# Design review: a minibinder against a Pseudomonadota endonuclease

The target was an endonuclease from Pseudomonadota, with this sequence: MIRKFIAPLAATTALTATAAFAQSSEVVRHGLPDSDFPILQAVEVPADATLVYLSGTVPEVADETAEKGSPEYFGDTATQTASVLASIEKKLAGIDLDMGDVIKMQAYLVAPEGSDGMDFEGFMKGYTQYFGTEEQPELPTRSVFEVAGLANPSWLVEIEVVAVRSGS

The starting design was a 74-residue minibinder: MSKYDYLNEWYRKVEGRYFILDVSKRTLRWTLLNANGNVYASGPVDPDDPEDVERASDEAEEVIDEIVEELRRR

Co-folded model of the target and the binder:
Amino acid sequence: MIRKFIAPLAATTALTATAAFAQSSEVVRHGLPDSDFPILQAVEVPADATLVYLSGTVPEVADETAEKGSPEYFGDTATQTASVLASIEKKLAGIDLDMGDVIKMQAYLVAPEGSDGMDFEGFMKGYTQYFGTEEQPELPTRSVFEVAGLANPSWLVEIEVVAVRSGS
Amino acid sequence: MSKYDYLNEWYRKVEGRYFILDVSKRTLRWTLLNANGNVYASGPVDPDDPEDVERASDEAEEVIDEIVEELRRR
């Protein structure tokens, strides 16, 4: 006759799981601690938020009367950046989001002909029209890349973003 | 009309790397950044004193020279 006494082990793991699920449900944006450079260092996205990924957006024609392939046709880096960001704003508006919902940006820049690299100042001139203004104060995390070329040789700018739709 | 008191003193491209000097009126610091906001160096500055901003710029240029020299030794 074999007696086995095994006391049932009460689960204490429920208390720790409850604490983990009490985390904030808000997007948290971490700016640069010592600099006013207008990007985030990091962004935290809660598990109940919806991430919205946009495909890359490219410039629209700036001057239809200019010769195709000329610098004036799509404009300089600043003009192309503003065009791309205006198009992104329209795409986001079509799904009930705005530029303040953008949490991540990847910008692909091409060196203009005759320059020694991408026109980063021109990009920033366009970028700061849409981010960190009084009207739209939110900033994304951001990477900027100099690339050899884009699908159209006259494009100097392509931008892709991730936006966040807050959970209910 | 920026919400941020952003003051970009200059942009430099050296040996395929982008360097940005940012001078903040909010923090009273200069910061040498890459195009993605990574910090190479930072220090105090009086943003309302043009000579001190020039000193900060000279310090940033020395840091750039050191970075470039280290890359050439790889």

All structures and binding outcomes here were estimated by computation, and none was measured.

The binder presented a three-stranded sheet and its loops to the target. Binder D22, S24, R26, T27, R29 and T31 gathered around an acidic target loop made of D34, S35 and D36. Binder Y6, I20 and L33 met the neighbouring target F37, while binder Y11, Y18, I20 and A35 lay against target F120. Binder A35 and N36 hydrogen-bonded to the backbone of a target strand at R142 and V144. Each mutant was made from, and compared with, the best design so far, called the incumbent.

## The acidic loop and the interface margins

The R26K+N36D mutant was built from the starting design and was predicted to be the weaker binder. Binder R26 had formed a salt bridge with target D36 and a hydrogen bond to the target S35 backbone, whereas lysine only grazed D36. The new aspartate kept the asparagine's contacts with target S143 and V144, so losing arginine's branched, hydrogen-bonding tip seemed the likelier cause.

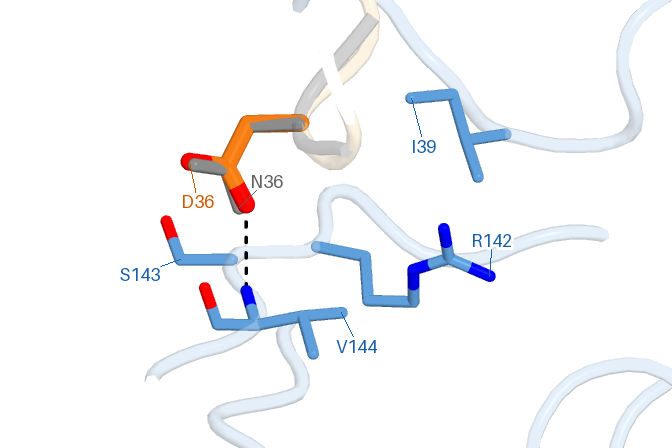
Binder N36D is shown near target I39, R142, S143 and V144, with the old side chain gray, the new one orange and target residues blue. The close-ups each come from a single predicted structure, whose polar contacts are dashed; only those that persist from model to model count as bonds in the text.

Judged against the incumbent, the Y6I+R26E mutant's modelled hold on the target was looser. Isoleucine lost the tyrosine's contact with target F37 and P38, and glutamate lost the arginine's bonds to target S35 and D36. An acid is a poor partner for an acidic loop, though either edit could have contributed.

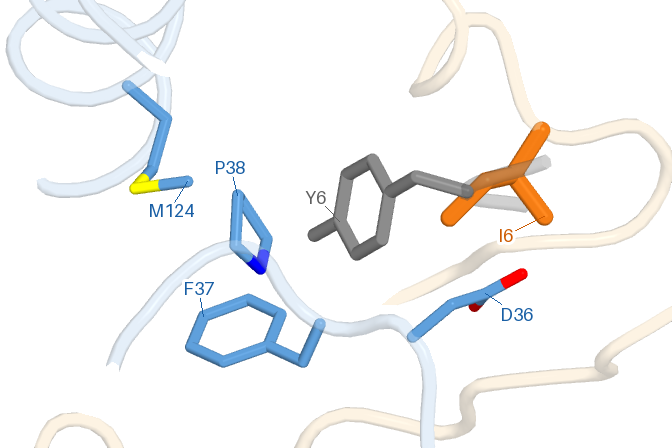
Binder Y6I is shown with target D36, F37, P38 and M124.

In a word, the prediction for N8H+L33M was neutral. Binder position 8 made no lasting target contact before or after, and methionine rested on target F37 as leucine had. One sizeable nonpolar side chain apparently could stand in for another, and the starting design stayed.

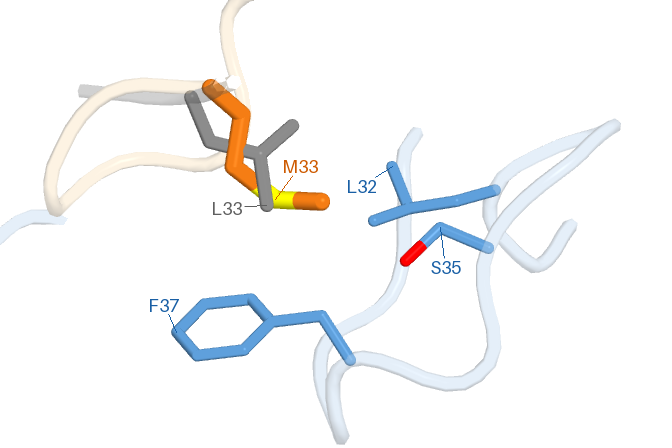
Binder L33M is shown with target L32, S35 and F37.

K13S+V39Q appeared inconsequential for predicted binding. Serine in the first strand gave up the lysine's salt bridge with target E146 and its hydrogen bond to the target D116 backbone, while the loop glutamine just reached target D34. The lysine's bonds therefore looked dispensable, unless a new hydrogen bond from binder Y4 to the target P137 backbone compensated.

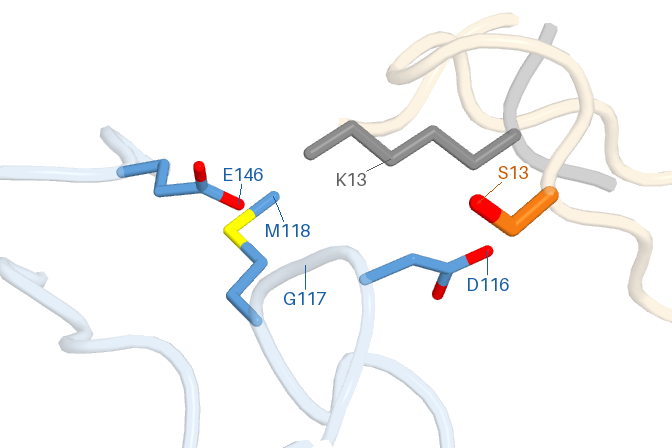
Binder K13S is shown with target D116, G117, M118 and E146.

Built from the same incumbent, R26H+T31K was computed to be a far weaker binder. The complex could not be placed reliably, leaving no new contacts to interpret. The edits removed the arginine that paired with target D36 and put a long, charged side chain where a compact threonine had met target S35; either might have disrupted the fit.

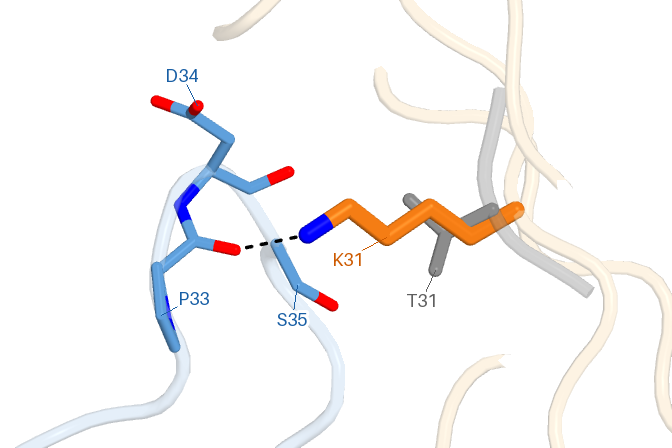
Binder T31K is shown with target P33, D34 and S35.

## The phenylalanine patch and the adjoining loop

Against the incumbent, the I20V+A35E mutant's predicted hold was firmer. Valine in the second strand kept contact with target F37 but no longer reached F120 in this model. Glutamate, like the alanine before it, lay against target F120 and made a backbone hydrogen bond to target R142. These contacts did not explain the gain, and neither edit was tested alone. Both were carried forward in the new incumbent.

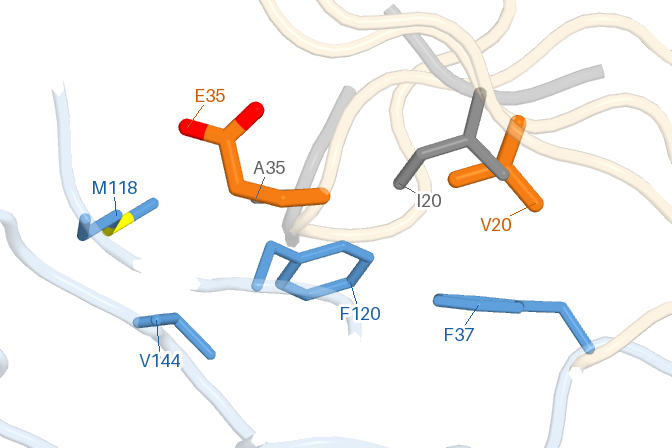
Binder A35E and I20V are shown with target F37, M118, F120 and V144.

Summed up briefly, the prediction for S2N+S24N was far worse. Binder position 2 had no stable target contact in either the new incumbent or the mutant, and N24 still hydrogen-bonded to target D36. However, binder R26 lost its bond to the target S35 backbone, and binder T27 stopped leaning on target D34. The larger side chain at 24 may have unsettled its neighbours.

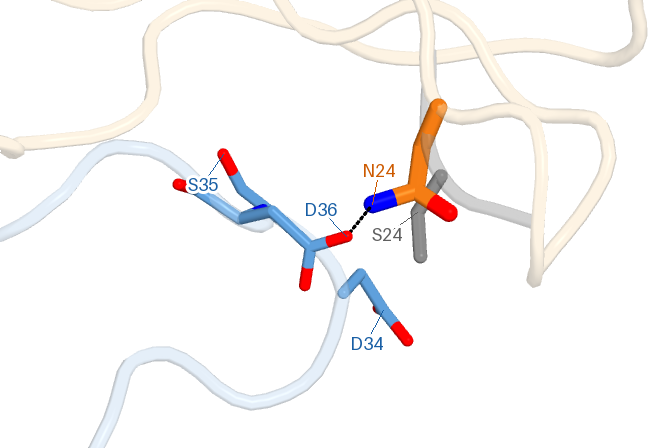
Binder S24N is shown with target D34, S35 and D36.

R26K+R29L appeared detrimental to modelled binding. Lysine again only brushed target D36, and leucine stayed against target D34 but could not replace the arginine's salt bridge. Both target aspartates thus lost their charged partners, which plausibly accounted for the decline.

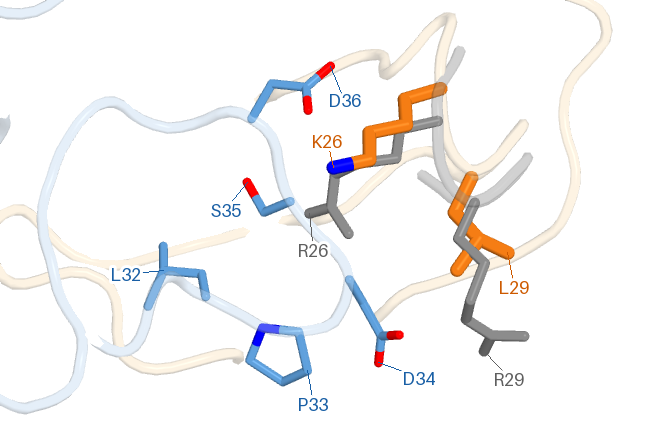
Binder R26K and R29L are shown with target L32, P33, D34, S35 and D36.

## Around the binder's second and third strands

The R29K+N36Y mutant, made from the incumbent, was expected to bind more weakly. Lysine preserved the salt bridge with target D34, and tyrosine kept the hydrogen bond to the target V144 backbone while adding contact with S143. Binder D22 lost its close fit against target S35, but otherwise the contacts offered little explanation.

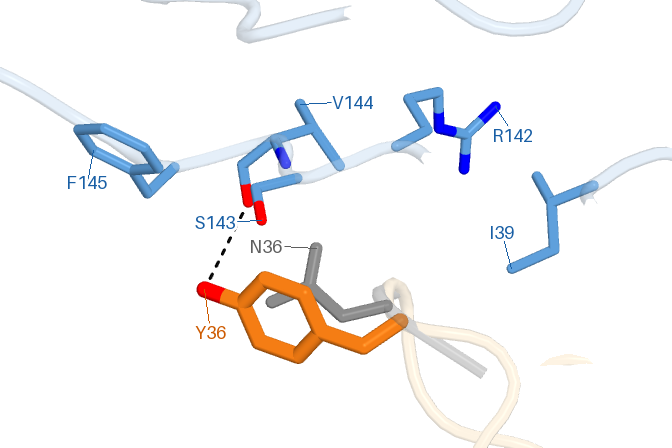
Binder N36Y is shown with target I39, R142, S143, V144 and F145.

Compared with the incumbent, R29S+T31K had a far looser computed hold. No trustworthy bound arrangement emerged. Serine could not supply the charge that binder R29 had offered target D34, and lysine may have crowded target S35. Both mutants containing T31K fared this way, which cast suspicion on it, although each also removed an arginine.

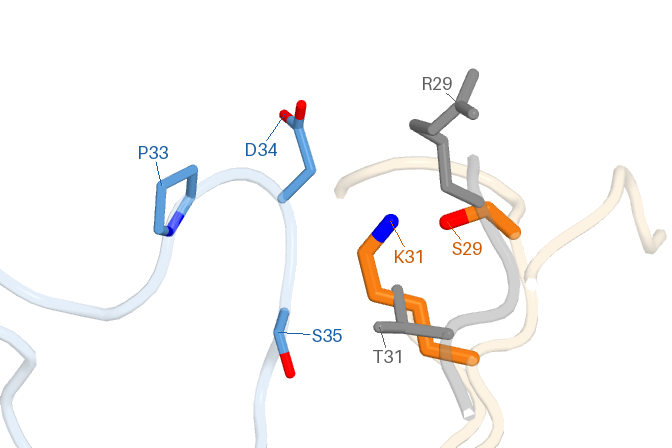
Binder T31K and R29S are shown with target P33, D34 and S35.

The one-word prediction for K25G+L33M was worse. Binder position 25 only skimmed target D36 before and after, and methionine maintained contact with target F37. Since L33M had been tolerated in an earlier pairing, glycine was the likelier cause, perhaps by making the binder loop floppier or removing a positive charge near the target's acids.

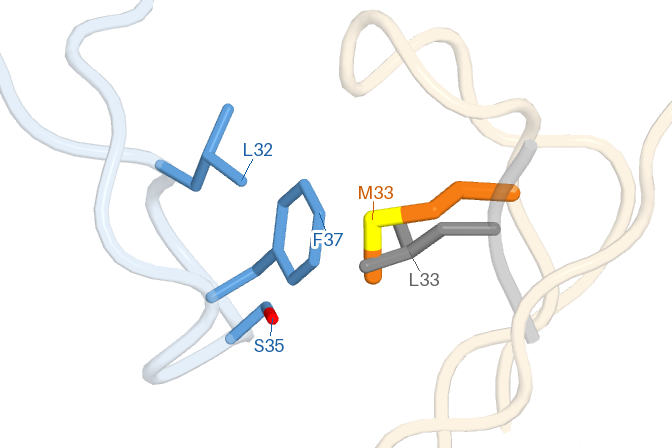
Binder L33M is shown beside target L32, S35 and F37.

Y4F+D22L appeared harmful to predicted binding. Phenylalanine settled against target D36, P38, G132 and L139, where the incumbent's tyrosine had no lasting contact. Leucine exchanged the aspartate's hydrogen bonds to target S35 and the D36 backbone for contact with target F37, which binder V20 lost. Those bonds seemed worth more than the added nonpolar contact, even though binder D22 sat near the like charge of target D36.

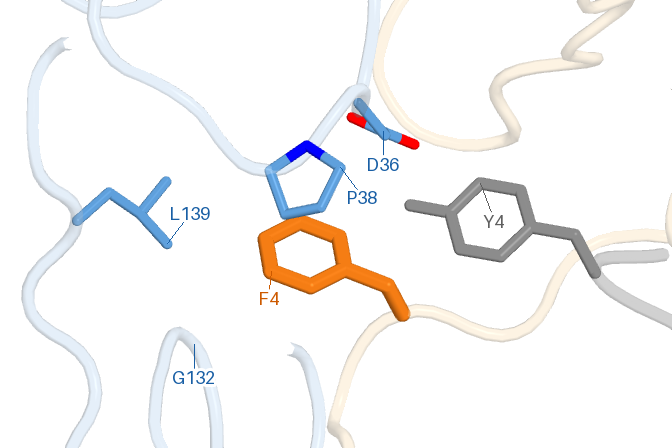
Binder Y4F is shown with target D36, P38, G132 and L139, with the old binder laid onto the new pose.

The S2D+L33T mutant was derived from the incumbent and modelled as the weaker binder. Binder position 2 remained without a steady partner, while threonine lost the leucine's contact with target F37. Unlike methionine, it was probably too short and polar to cover that ring.

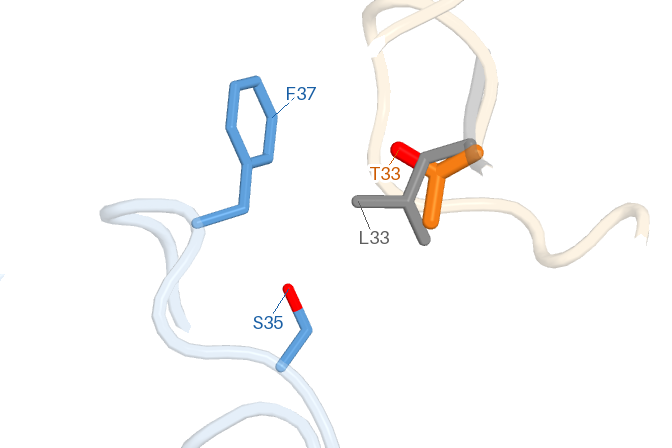
Binder L33T is shown with target S35 and F37.

Set beside the incumbent, R29S+N36L had a far looser predicted grip. Serine scarcely reached target D34, and binder T27 lost its contacts with that residue too. Leucine made only glancing contact with the target strand and lacked the hydrogen bond to the V144 backbone. Loosening separate parts of the interface together could explain the size of the drop.

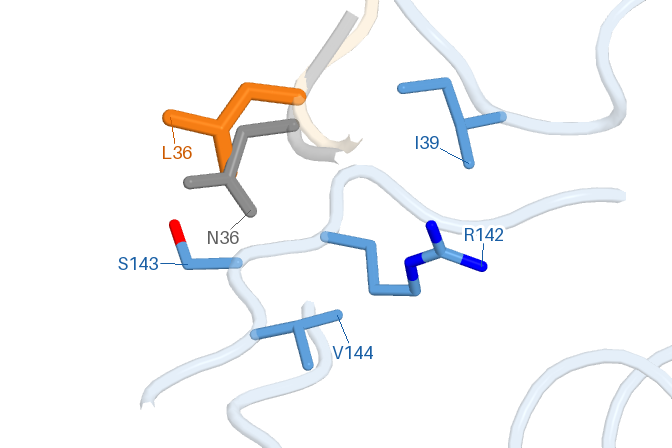
Binder N36L is shown with target I39, R142, S143 and V144.

Put briefly, D22G+R26E was computed to be far worse. Glycine dropped the aspartate's hydrogen bonds to the target loop, and glutamate set a negative charge near target D36 in place of a salt bridge. Binder T27 also let go of target D34 and binder R29 lost its salt bridge there, suggesting that these polar contacts supported one another.

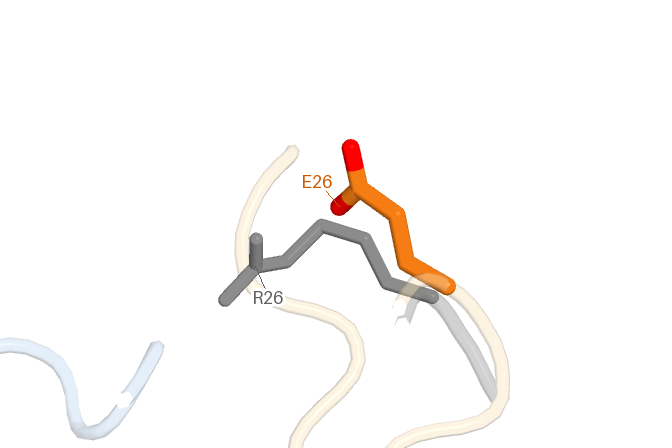
Binder R26E is shown with the old binder laid onto the new pose and no target residue within drawing range.

## The binder's first strand and the target helix

Y11R+N34L appeared severely detrimental to predicted binding. Arginine kept the tyrosine's contact with target E121 and also met F120, while binder position 34 remained at the fringe of target F37. Nearby, binder N36 lost its hydrogen bond to the target V144 backbone. Leucine may have disturbed that binder loop, or the ring at 11 may have mattered; this mutant could not separate the two.

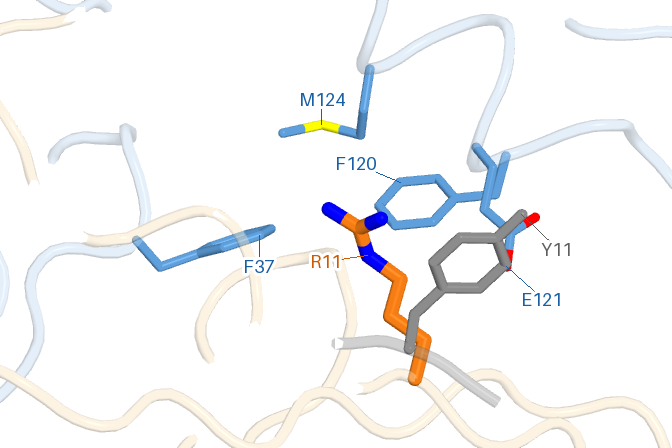
Binder Y11R is shown with target F37, F120, E121 and M124.

The E9M+Y18N mutant was built from the incumbent and was predicted to be the stronger binder. Binder E9 had hardly reached target F37, whereas methionine lay against both F37 and P38, a nonpolar surface better suited to it than to an acid. Asparagine kept contact with target F120 but surrendered the tyrosine's interactions with M118, and binder K13 gained a hydrogen bond to the target G117 backbone. The methionine's fit was a plausible source of the gain, though neither edit was isolated. Both were carried forward.

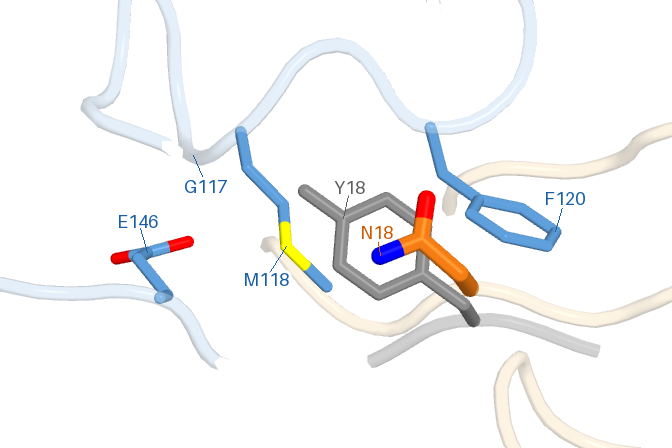
Binder Y18N is shown with target G117, M118, F120 and E146.

Judged against this new incumbent, the Y6I+Y11F mutant's modelled hold was neither firmer nor looser, and it was not adopted. Binder Y6 no longer had a stable target contact, and isoleucine made none. Phenylalanine met target F120, E121 and M124 just as tyrosine had, suggesting that the hydroxyl at 11 was unnecessary.

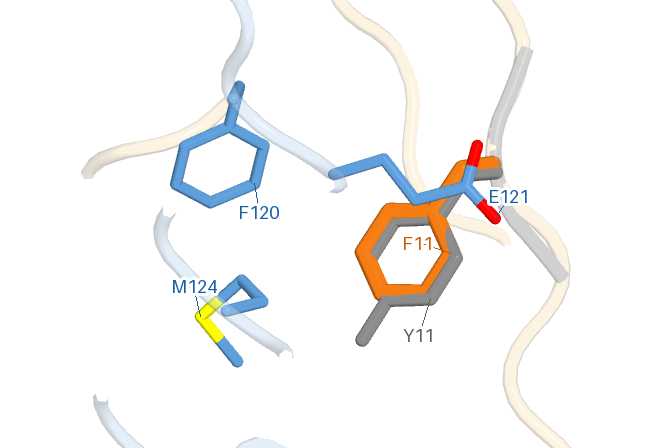
Binder Y11F is shown with target F120, E121 and M124.

## The interface as a whole

The best design carried E9M+Y18N+I20V+A35E. It was predicted to bind far better than the start, and its interface was modelled with confidence.

Its sequence was: MSKYDYLNMWYRKVEGRNFVLDVSKRTLRWTLLNENGNVYASGPVDPDDPEDVERASDEAEEVIDEIVEELRRR

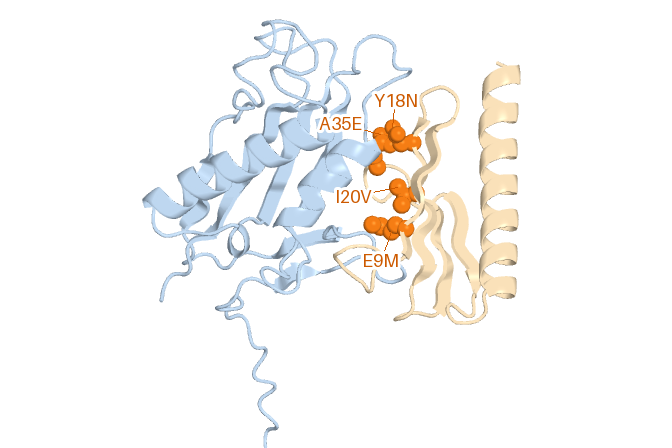
The final complex is shown with the target pale blue, the binder pale orange and the side chains that differ from the start as orange spheres.

At the target's acidic loop, the predictions favored a closely fitted polar network. Binder R26 and R29 paired with target D36 and D34, respectively, while binder D22, S24 and T27 supplied hydrogen bonds and the compact T31 met target S35. Every mutant that replaced either arginine fared worse, even with lysine, although each carried a second edit.

Around target F37, P38 and F120, the predictions favored nonpolar cover from binder M9, V20 and a leucine or possibly methionine at 33, with an aromatic ring at binder position 11 against the target helix. Binder N18 and E35 also bordered target F120, and the backbone of E35, together with N36, tied the binder to the target strand.

The edits to avoid, as far as paired changes could show, were an acid at binder position 26, serine at 29, extra bulk at 24 or 31, glycine at 25, a short polar side chain at 33, and side chains unable to hydrogen-bond at 22 or 36. Overall, the predictions favored a binder that covered the target's phenylalanines while leaving the network around its acidic loop intact.